Target, a PqqD family protein: MKYTKEQIEEWKRKHGDLFEITVEGKGCILHRPTRQDLSYVSVLKDPIKMSETMLNQLWVVGDEEIKTDDSLFLAAIQKMQEVLEVKEAEIKKL

Starting binder: NRKAMIMNKILISLFFLEVFFEKYDRLQKELKDAEESGKLGGGEKERKIKETKDKIKKLTKIIIESLEKLKRLIKEYNN

The predicted pose of the binder on its target:
Amino acid sequence: MKYTKEQIEEWKRKHGDLFEITVEGKGCILHRPTRQDLSYVSVLKDPIKMSETMLNQLWVVGDEEIKTDDSLFLAAIQKMQEVLEVKEAEIKKL
Amino acid sequence: NRKAMIMNKILISLFFLEVFFEKYDRLQKELKDAEESGKLGGGEKERKIKETKDKIKKLTKIIIESLEKLKRLIKEYNN
Repeated sequence: MKYTKEQIEEWKRKHGDLFEITVEGKGCILHRPTRQDLSYVSVLKDPIKMSETMLNQLWVVGDEEIKTDDSLFLAAIQKMQEVLEVKEAEIKKL
Repeated sequence: NRKAMIMNKILISLFFLEVFFEKYDRLQKELKDAEESGKLGGGEKERKIKETKDKIKKLTKIIIESLEKLKRLIKEYNN
């Protein structure tokens, strides 16, 4: 693993849930979008610009080539859609 | 509920397919421009054409995978 357990825990404290994406040997860590992140991106009209901005908003750490190389970027945002998917809510009485 | 969650995934999938198709269109225009350029030397022209074709090939794979995911989601939604 590229990162120490202490770094991961610090990022979890700052950002909440984290997700690791790997593409052709490159990697990055994204955090779960907040409502503020979603609102910020939602004012953009160009779908490509929206996906670029969302990747930047969620970015914690990673190989910067993922942001600049077209094929790494497209593969990364393909996986990023799973980070955006809404979780099912559940209620349990204790 | 379960149908609402599946619909959310379908909408997200459709949004990213729009991104991929738009990028596909831009790459096709870049390829056409490179093939028709009179300004580039043969070696530089050939390199640009190859690079753009390689990008289109990778994106096509992503589009196919994304369409297959969308098909599975639609089947799941209708069950």

All structures and binding effects described here were predicted by computation, and none was measured.

## Variant 1: F16L

F16, in the binder's first helix, lay against I77, M80, Q81 and L84 on a target helix. With the starting design as the baseline, F16L sharply lowered predicted affinity. The variant could not be placed reliably on the target. Leucine is hydrophobic but smaller than phenylalanine, and probably could not cover the same surface.

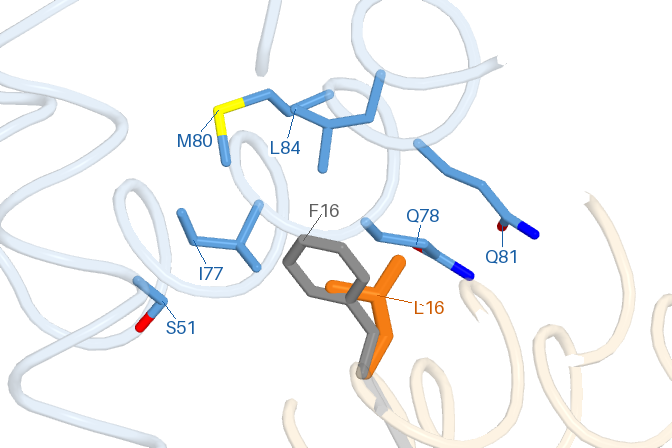
F16L near target I77, M80, Q81 and L84, with the old side chain in gray, the new one in orange and target residues in blue. Throughout, dashed lines are the polar contacts of just the one model drawn; the description keeps to bonds found in a majority of the models.

## Variant 2: M5S

Near the start of the first helix, binder M5 rested on target loop residues V86, K87 and E88. The M5S form was predicted to grip the target about as tightly, and was not kept. Serine only grazed target E88, so methionine's packing on this loop apparently contributed little.

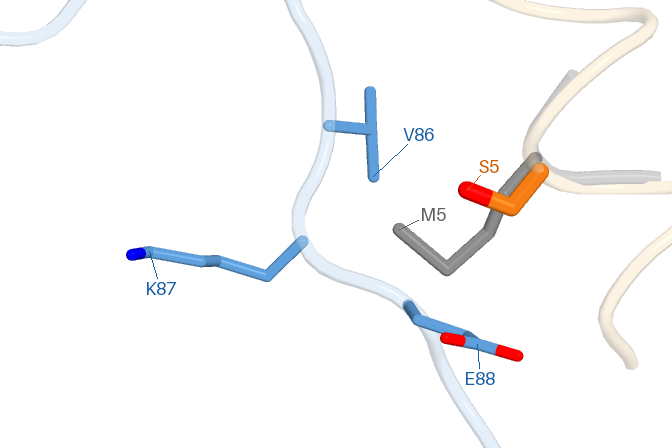
M5S beside target V86, K87 and E88.

## Variant 3: F15W

F15, in the binder's first helix, contacted target P47 and M50. Carrying F15W, the binder was predicted to be weaker than the baseline. Tryptophan kept target M50 and reached L84, but left P47. The larger ring may have been unable to stack against proline as phenylalanine had.

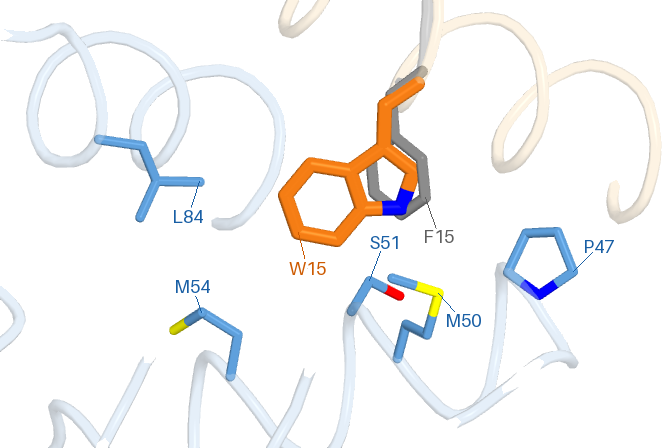
F15W with target P47, M50 and L84.

## Variant 4: F16M

This mutation replaced the binder ring that covered target I77, M80, Q81 and L84 with a flexible chain. Predicted affinity for F16M was severely compromised, and no dependable bound arrangement emerged. Since leucine had fared similarly, the site seemed to need a broad, flat ring as well as hydrophobicity.

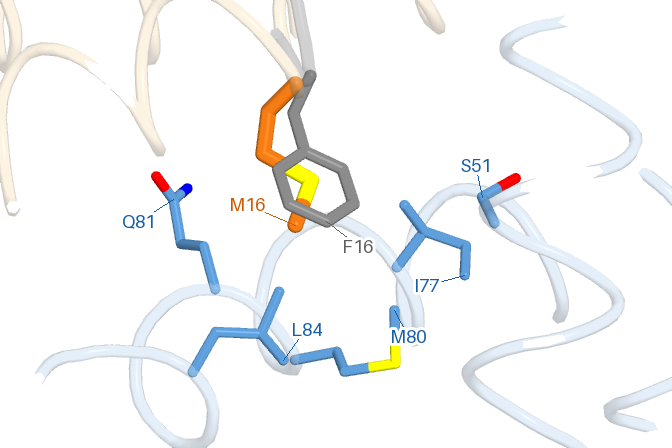
F16M near target I77, M80, Q81 and L84.

## Variant 5: K55N

K55, in the binder's second helix, formed a salt bridge with target D70. With K55N, the modelled complex stayed about as stable as before, and the baseline stood. Asparagine only brushed target D70 and S71, while binder K58 hydrogen-bonded to target S71 and binder L59 met target L74. These contacts may have compensated, or the bridge may have been worth little.

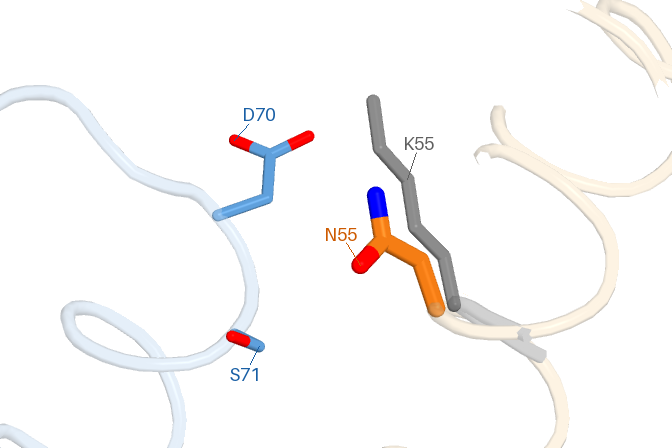
K55N beside target D70 and S71.

## Variant 6: N8I+I62W

Binder N8, in the first helix, touched target V86 and hydrogen-bonded to its backbone. Binder I62, in the second, sat against target L74, A75 and Q78. Predicted binding after N8I+I62W was far worse than the baseline's, with no trustworthy model of the complex. Isoleucine's side chain cannot hydrogen-bond, and tryptophan may have crowded the target helix, but the effects could not be separated.

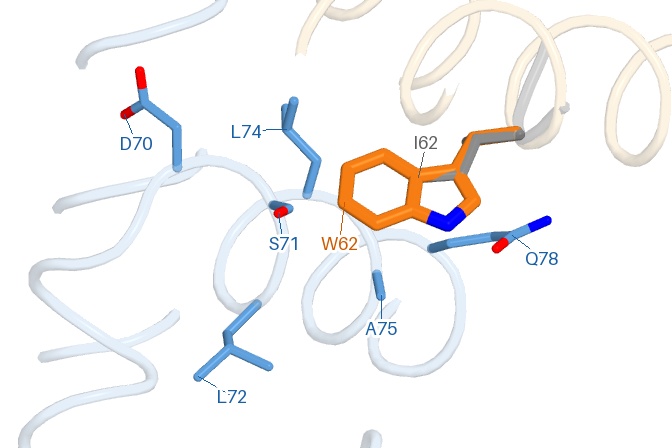
I62W, with the variant laid onto the earlier design's pose, near target L74, A75 and Q78.

## Variant 7: N8E+S66N

Binder N8 bonded to the backbone of target V86, while S66, in the binder's second helix, lay just within reach of target Q78. Relative to the baseline, N8E+S66N lowered predicted affinity. Glutamate lost the V86 contact and only skimmed target L84, whereas N66 hydrogen-bonded to target Q81. An acid near target E85 and E88 might have been repelled, although neither mutation was tested alone.

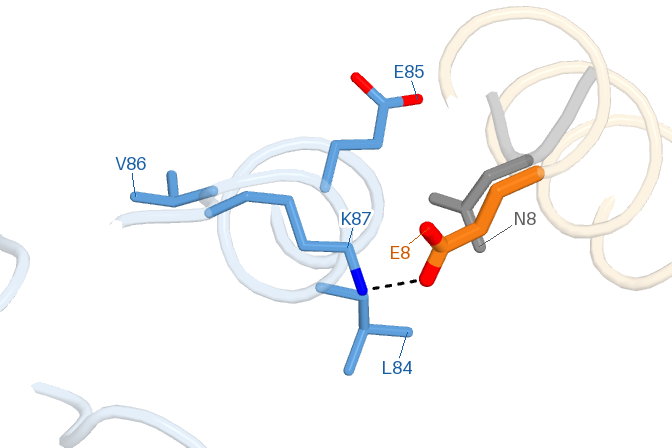
N8E near target L84, E85, V86 and K87.

## Variant 8: S13I

S13, in the binder's first helix, made only glancing contact with target Q81. The S13I form was predicted to grip the target far less tightly, and its position on the target was uncertain. A lightly touching residue can still occupy a tight space, and branched isoleucine probably needed more room than was available.

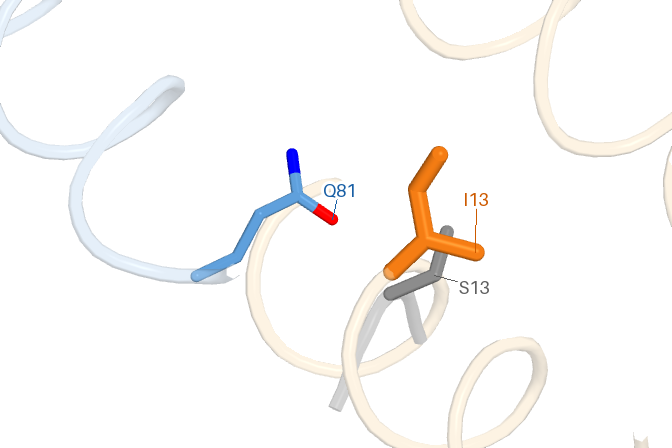
S13I beside target Q81.

## Variant 9: E22L

E22, in the binder's first helix, leaned on target I48. Carrying E22L, the binder was predicted to be stronger, and this variant became the baseline. Leucine covered both target P47 and I48, while binder K23 gained target I48 and binder L59 gained target L74. Salt bridges from binder R26 to target D46 and from binder K55 to target D70 disappeared. Matching a nonpolar patch with a nonpolar side chain apparently outweighed those losses.

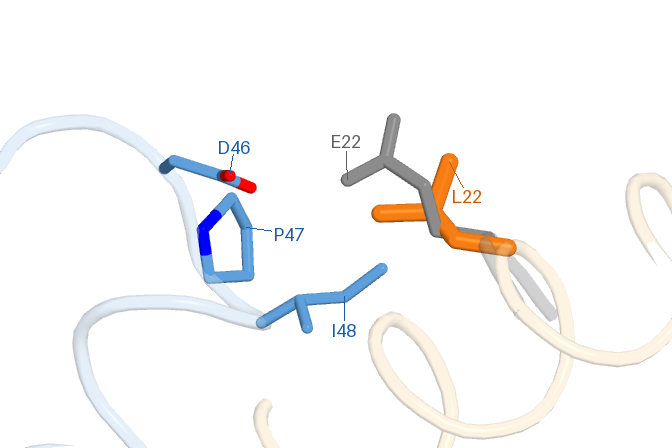
E22L with target D46, P47 and I48.

## Variant 10: N1S+K23Y

N1, at the binder's tip, had no lasting target contact. Binder K23, in the first helix, touched target I48 and L74 and paired with the charge of D70. Predicted affinity for N1S+K23Y was improved, and both mutations were carried forward. Tyrosine lay against target I48, F73 and L74, and binder K55 regained its bridge to target D70. S1 made no steady contact, so aromatic packing was the likelier cause, though it was not isolated.

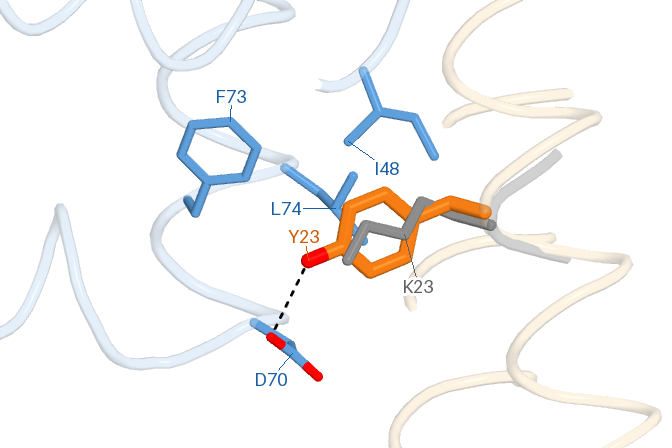
K23Y among target I48, D70, F73 and L74.

## Variant 11: I62V

Binder I62 spanned target L74, A75 and Q78 from the second helix. Owing to I62V, the modelled complex weakened greatly. Valine retained only target Q78, with an added backbone hydrogen bond, and binder S66 also bonded to that glutamine. The links from binder N8 to target V86 and binder K55 to target D70 were lost. Removing a single methyl group seemed to undo close packing that new hydrogen bonds could not replace.

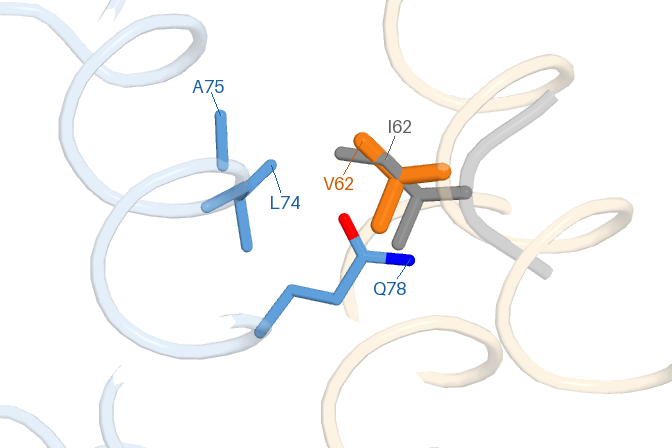
I62V facing target L74, A75 and Q78.

## Variant 12: I12V+L59F

Binder I12, in the first helix, contacted target Q81, L84 and E85, and binder L59, in the second, touched target L74. Predicted binding after I12V+L59F was much worse than the baseline's. Valine reached only target Q81, phenylalanine stayed on target L74, and binder K55 lost its salt bridge. Reduced packing at position 12 was a plausible cause, but the bulkier F59 could also have contributed.

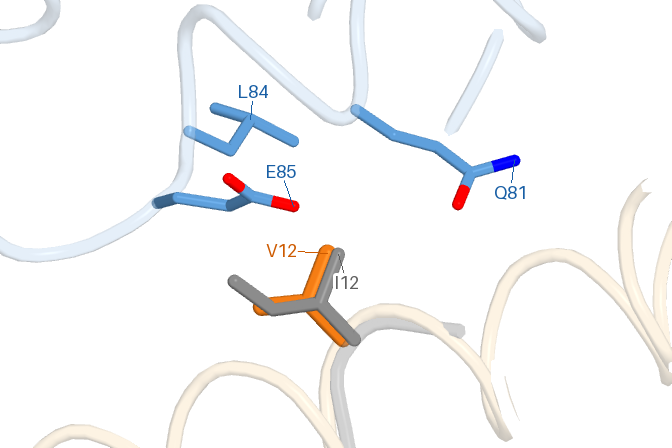
I12V near target Q81, L84 and E85.

## Variant 13: V19G+K69Q

Binder V19, in the first helix, nestled against target P47, I48 and S51. Binder K69, in the second, formed a salt bridge with target E85. Against the baseline, V19G+K69Q steeply lowered predicted affinity, leaving no credible bound structure. Glycine removes packing and tends to destabilize helices, while glutamine removes the charge, so either or both could have been responsible.

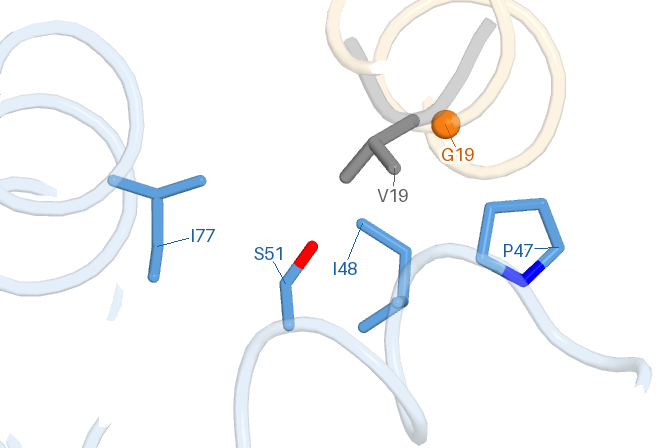
V19G near target P47, I48, S51 and I77.

## Variant 14: E65H+S66H

In the binder's second helix, E65 hydrogen-bonded to target Q78, and S66 grazed target Q78 and Q81. The E65H+S66H form was predicted to hold the target much less tightly. H65 scarcely reached Q78, although H66 bonded to both glutamines. Binder V19 lost target I48, binder I62 lost target L74, and the binder's K55 bridge broke. The adjacent rings may together have shifted the helices off their hydrophobic contacts.

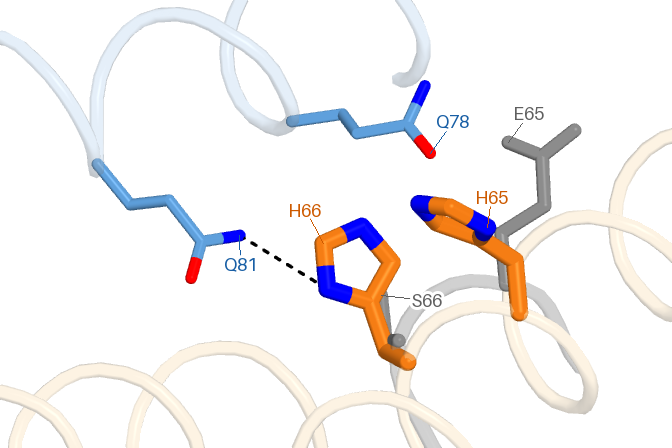
E65H+S66H beside target Q78 and Q81.

## Variant 15: M5V+S66L

Binder M5 lay along target V86, K87 and E88, and binder S66 sat at the edge of target Q78 and Q81. Carrying M5V+S66L, the binder was predicted to be far weaker than the baseline. Valine kept only target E88, and leucine just brushed target Q81. Binder S13 gained a hydrogen bond to Q81, but binder I62 lost target A75. Because M5S had been tolerated, leucine beside the polar glutamines was the stronger suspect, though valine's poor helix propensity might also have mattered.

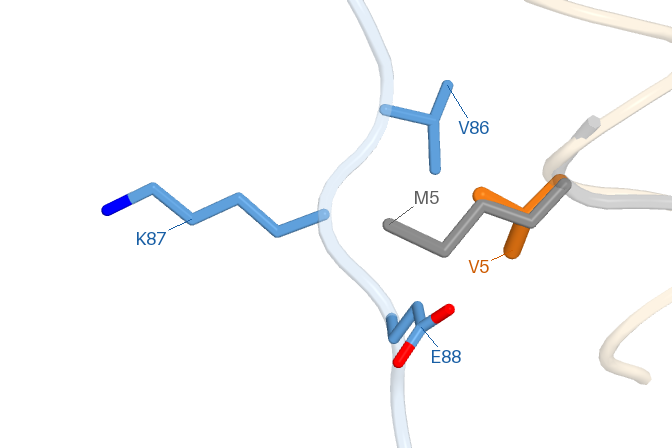
M5V beside target V86, K87 and E88.

## Variant 16: S66D

Here binder S66, in light contact with target Q78 and Q81, was changed alone. Predicted affinity for S66D was essentially unaltered, and serine was retained. Aspartate hydrogen-bonded to both glutamines. Such bonds replace bonds to water, which may explain the lack of net gain.

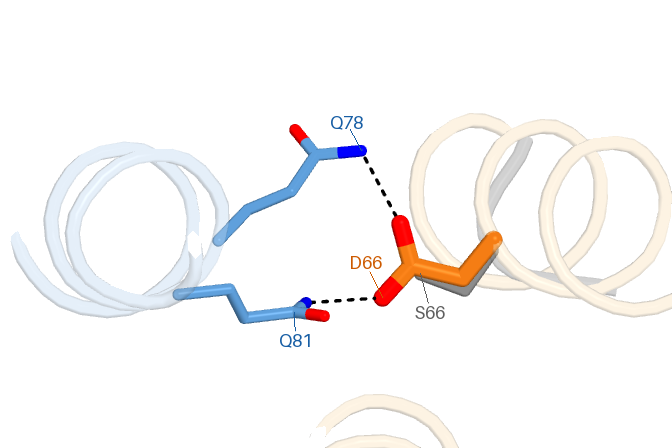
S66D with target Q78 and Q81.

## Variant 17: L27F

L27, in the binder's first helix, had no persistent contact with the target. Owing to L27F, the modelled complex strengthened, and the variant became the baseline. Phenylalanine reached target D70 and L74, probably extending the packed surface begun by binder F20 and Y23. The gain came even though binder N8 lost its hydrogen bond to target V86 and binder V19 lost target I48.

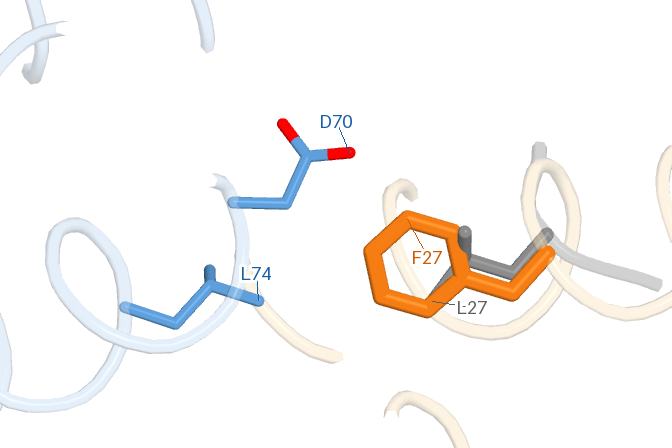
L27F near target D70 and L74.

## Variant 18: L22I

Binder L22 covered target P47 and I48. Predicted binding after L22I was on par with the baseline's, and leucine stayed. Isoleucine touched only I48, binder V19 traded target S51 for I48, and binder K55 lost its packing on target D70. Nonpolar character seemed to matter more at position 22 than exact shape.

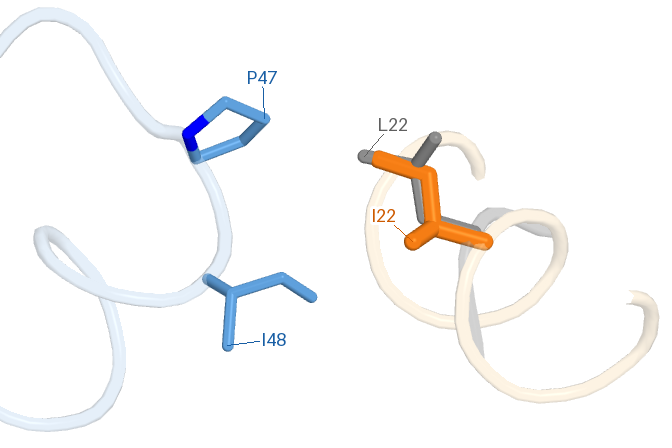
L22I beside target P47 and I48.

## Variant 19: L11N

L11, in the binder's first helix, made no sustained target contact. L11N kept predicted affinity near baseline and was not adopted. Asparagine likewise stayed clear of the target, which probably explained the indifference.

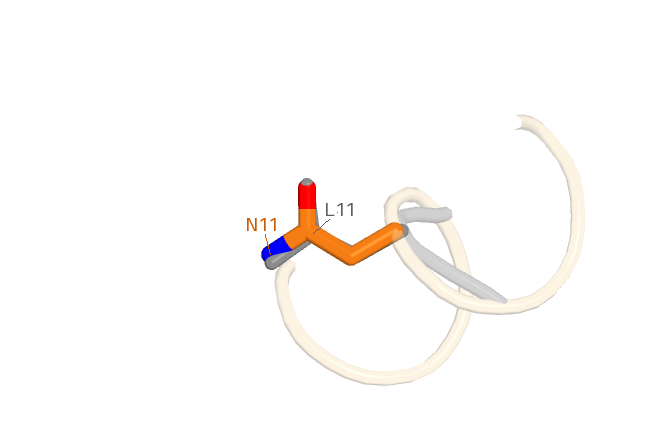
L11N, with no target residue close enough to be drawn.

## What the predictions favored

The best design carried N1S+E22L+K23Y+L27F. Its interface was modelled with confidence, and it was predicted to bind far better than the starting binder.

Final binder: SRKAMIMNKILISLFFLEVFFLYYDRFQKELKDAEESGKLGGGEKERKIKETKDKIKKLTKIIIESLEKLKRLIKEYNN

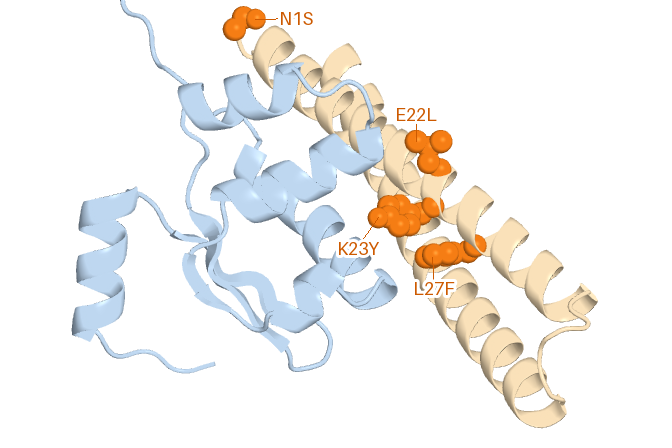
The whole final complex, with the target in pale blue, the binder in pale orange and the side chains that differ from the start as orange spheres.

The predictions favored a continuous hydrophobic face on the binder's first helix. F16 needed its ring against target I77, M80, Q81 and L84, and phenylalanine suited position 15 better than tryptophan beside target P47 and M50. Binder I12, V19 and F20 completed this face, although the first two were changed only in pairs and F20 was never varied. The gains came from extending it, with leucine or isoleucine at binder position 22 against target I48, and aromatic rings at 23 and 27 around target L74. In the final model, binder Y23 also hydrogen-bonded to target E52.

On the binder's second helix, the predictions favored isoleucine at 62 against target L74, A75 and Q78. Small polar residues suited binder positions 13 and 66, near target Q81. Binder E65 and K69 kept their polar links to target Q78 and E85, but their individual worth remained unknown, while positions 5, 11 and 55 each tolerated a polar substitution. The changes to avoid were shrinking the central hydrophobic side chains, adding bulk beside the target's glutamines, and giving up close packing for extra hydrogen bonds.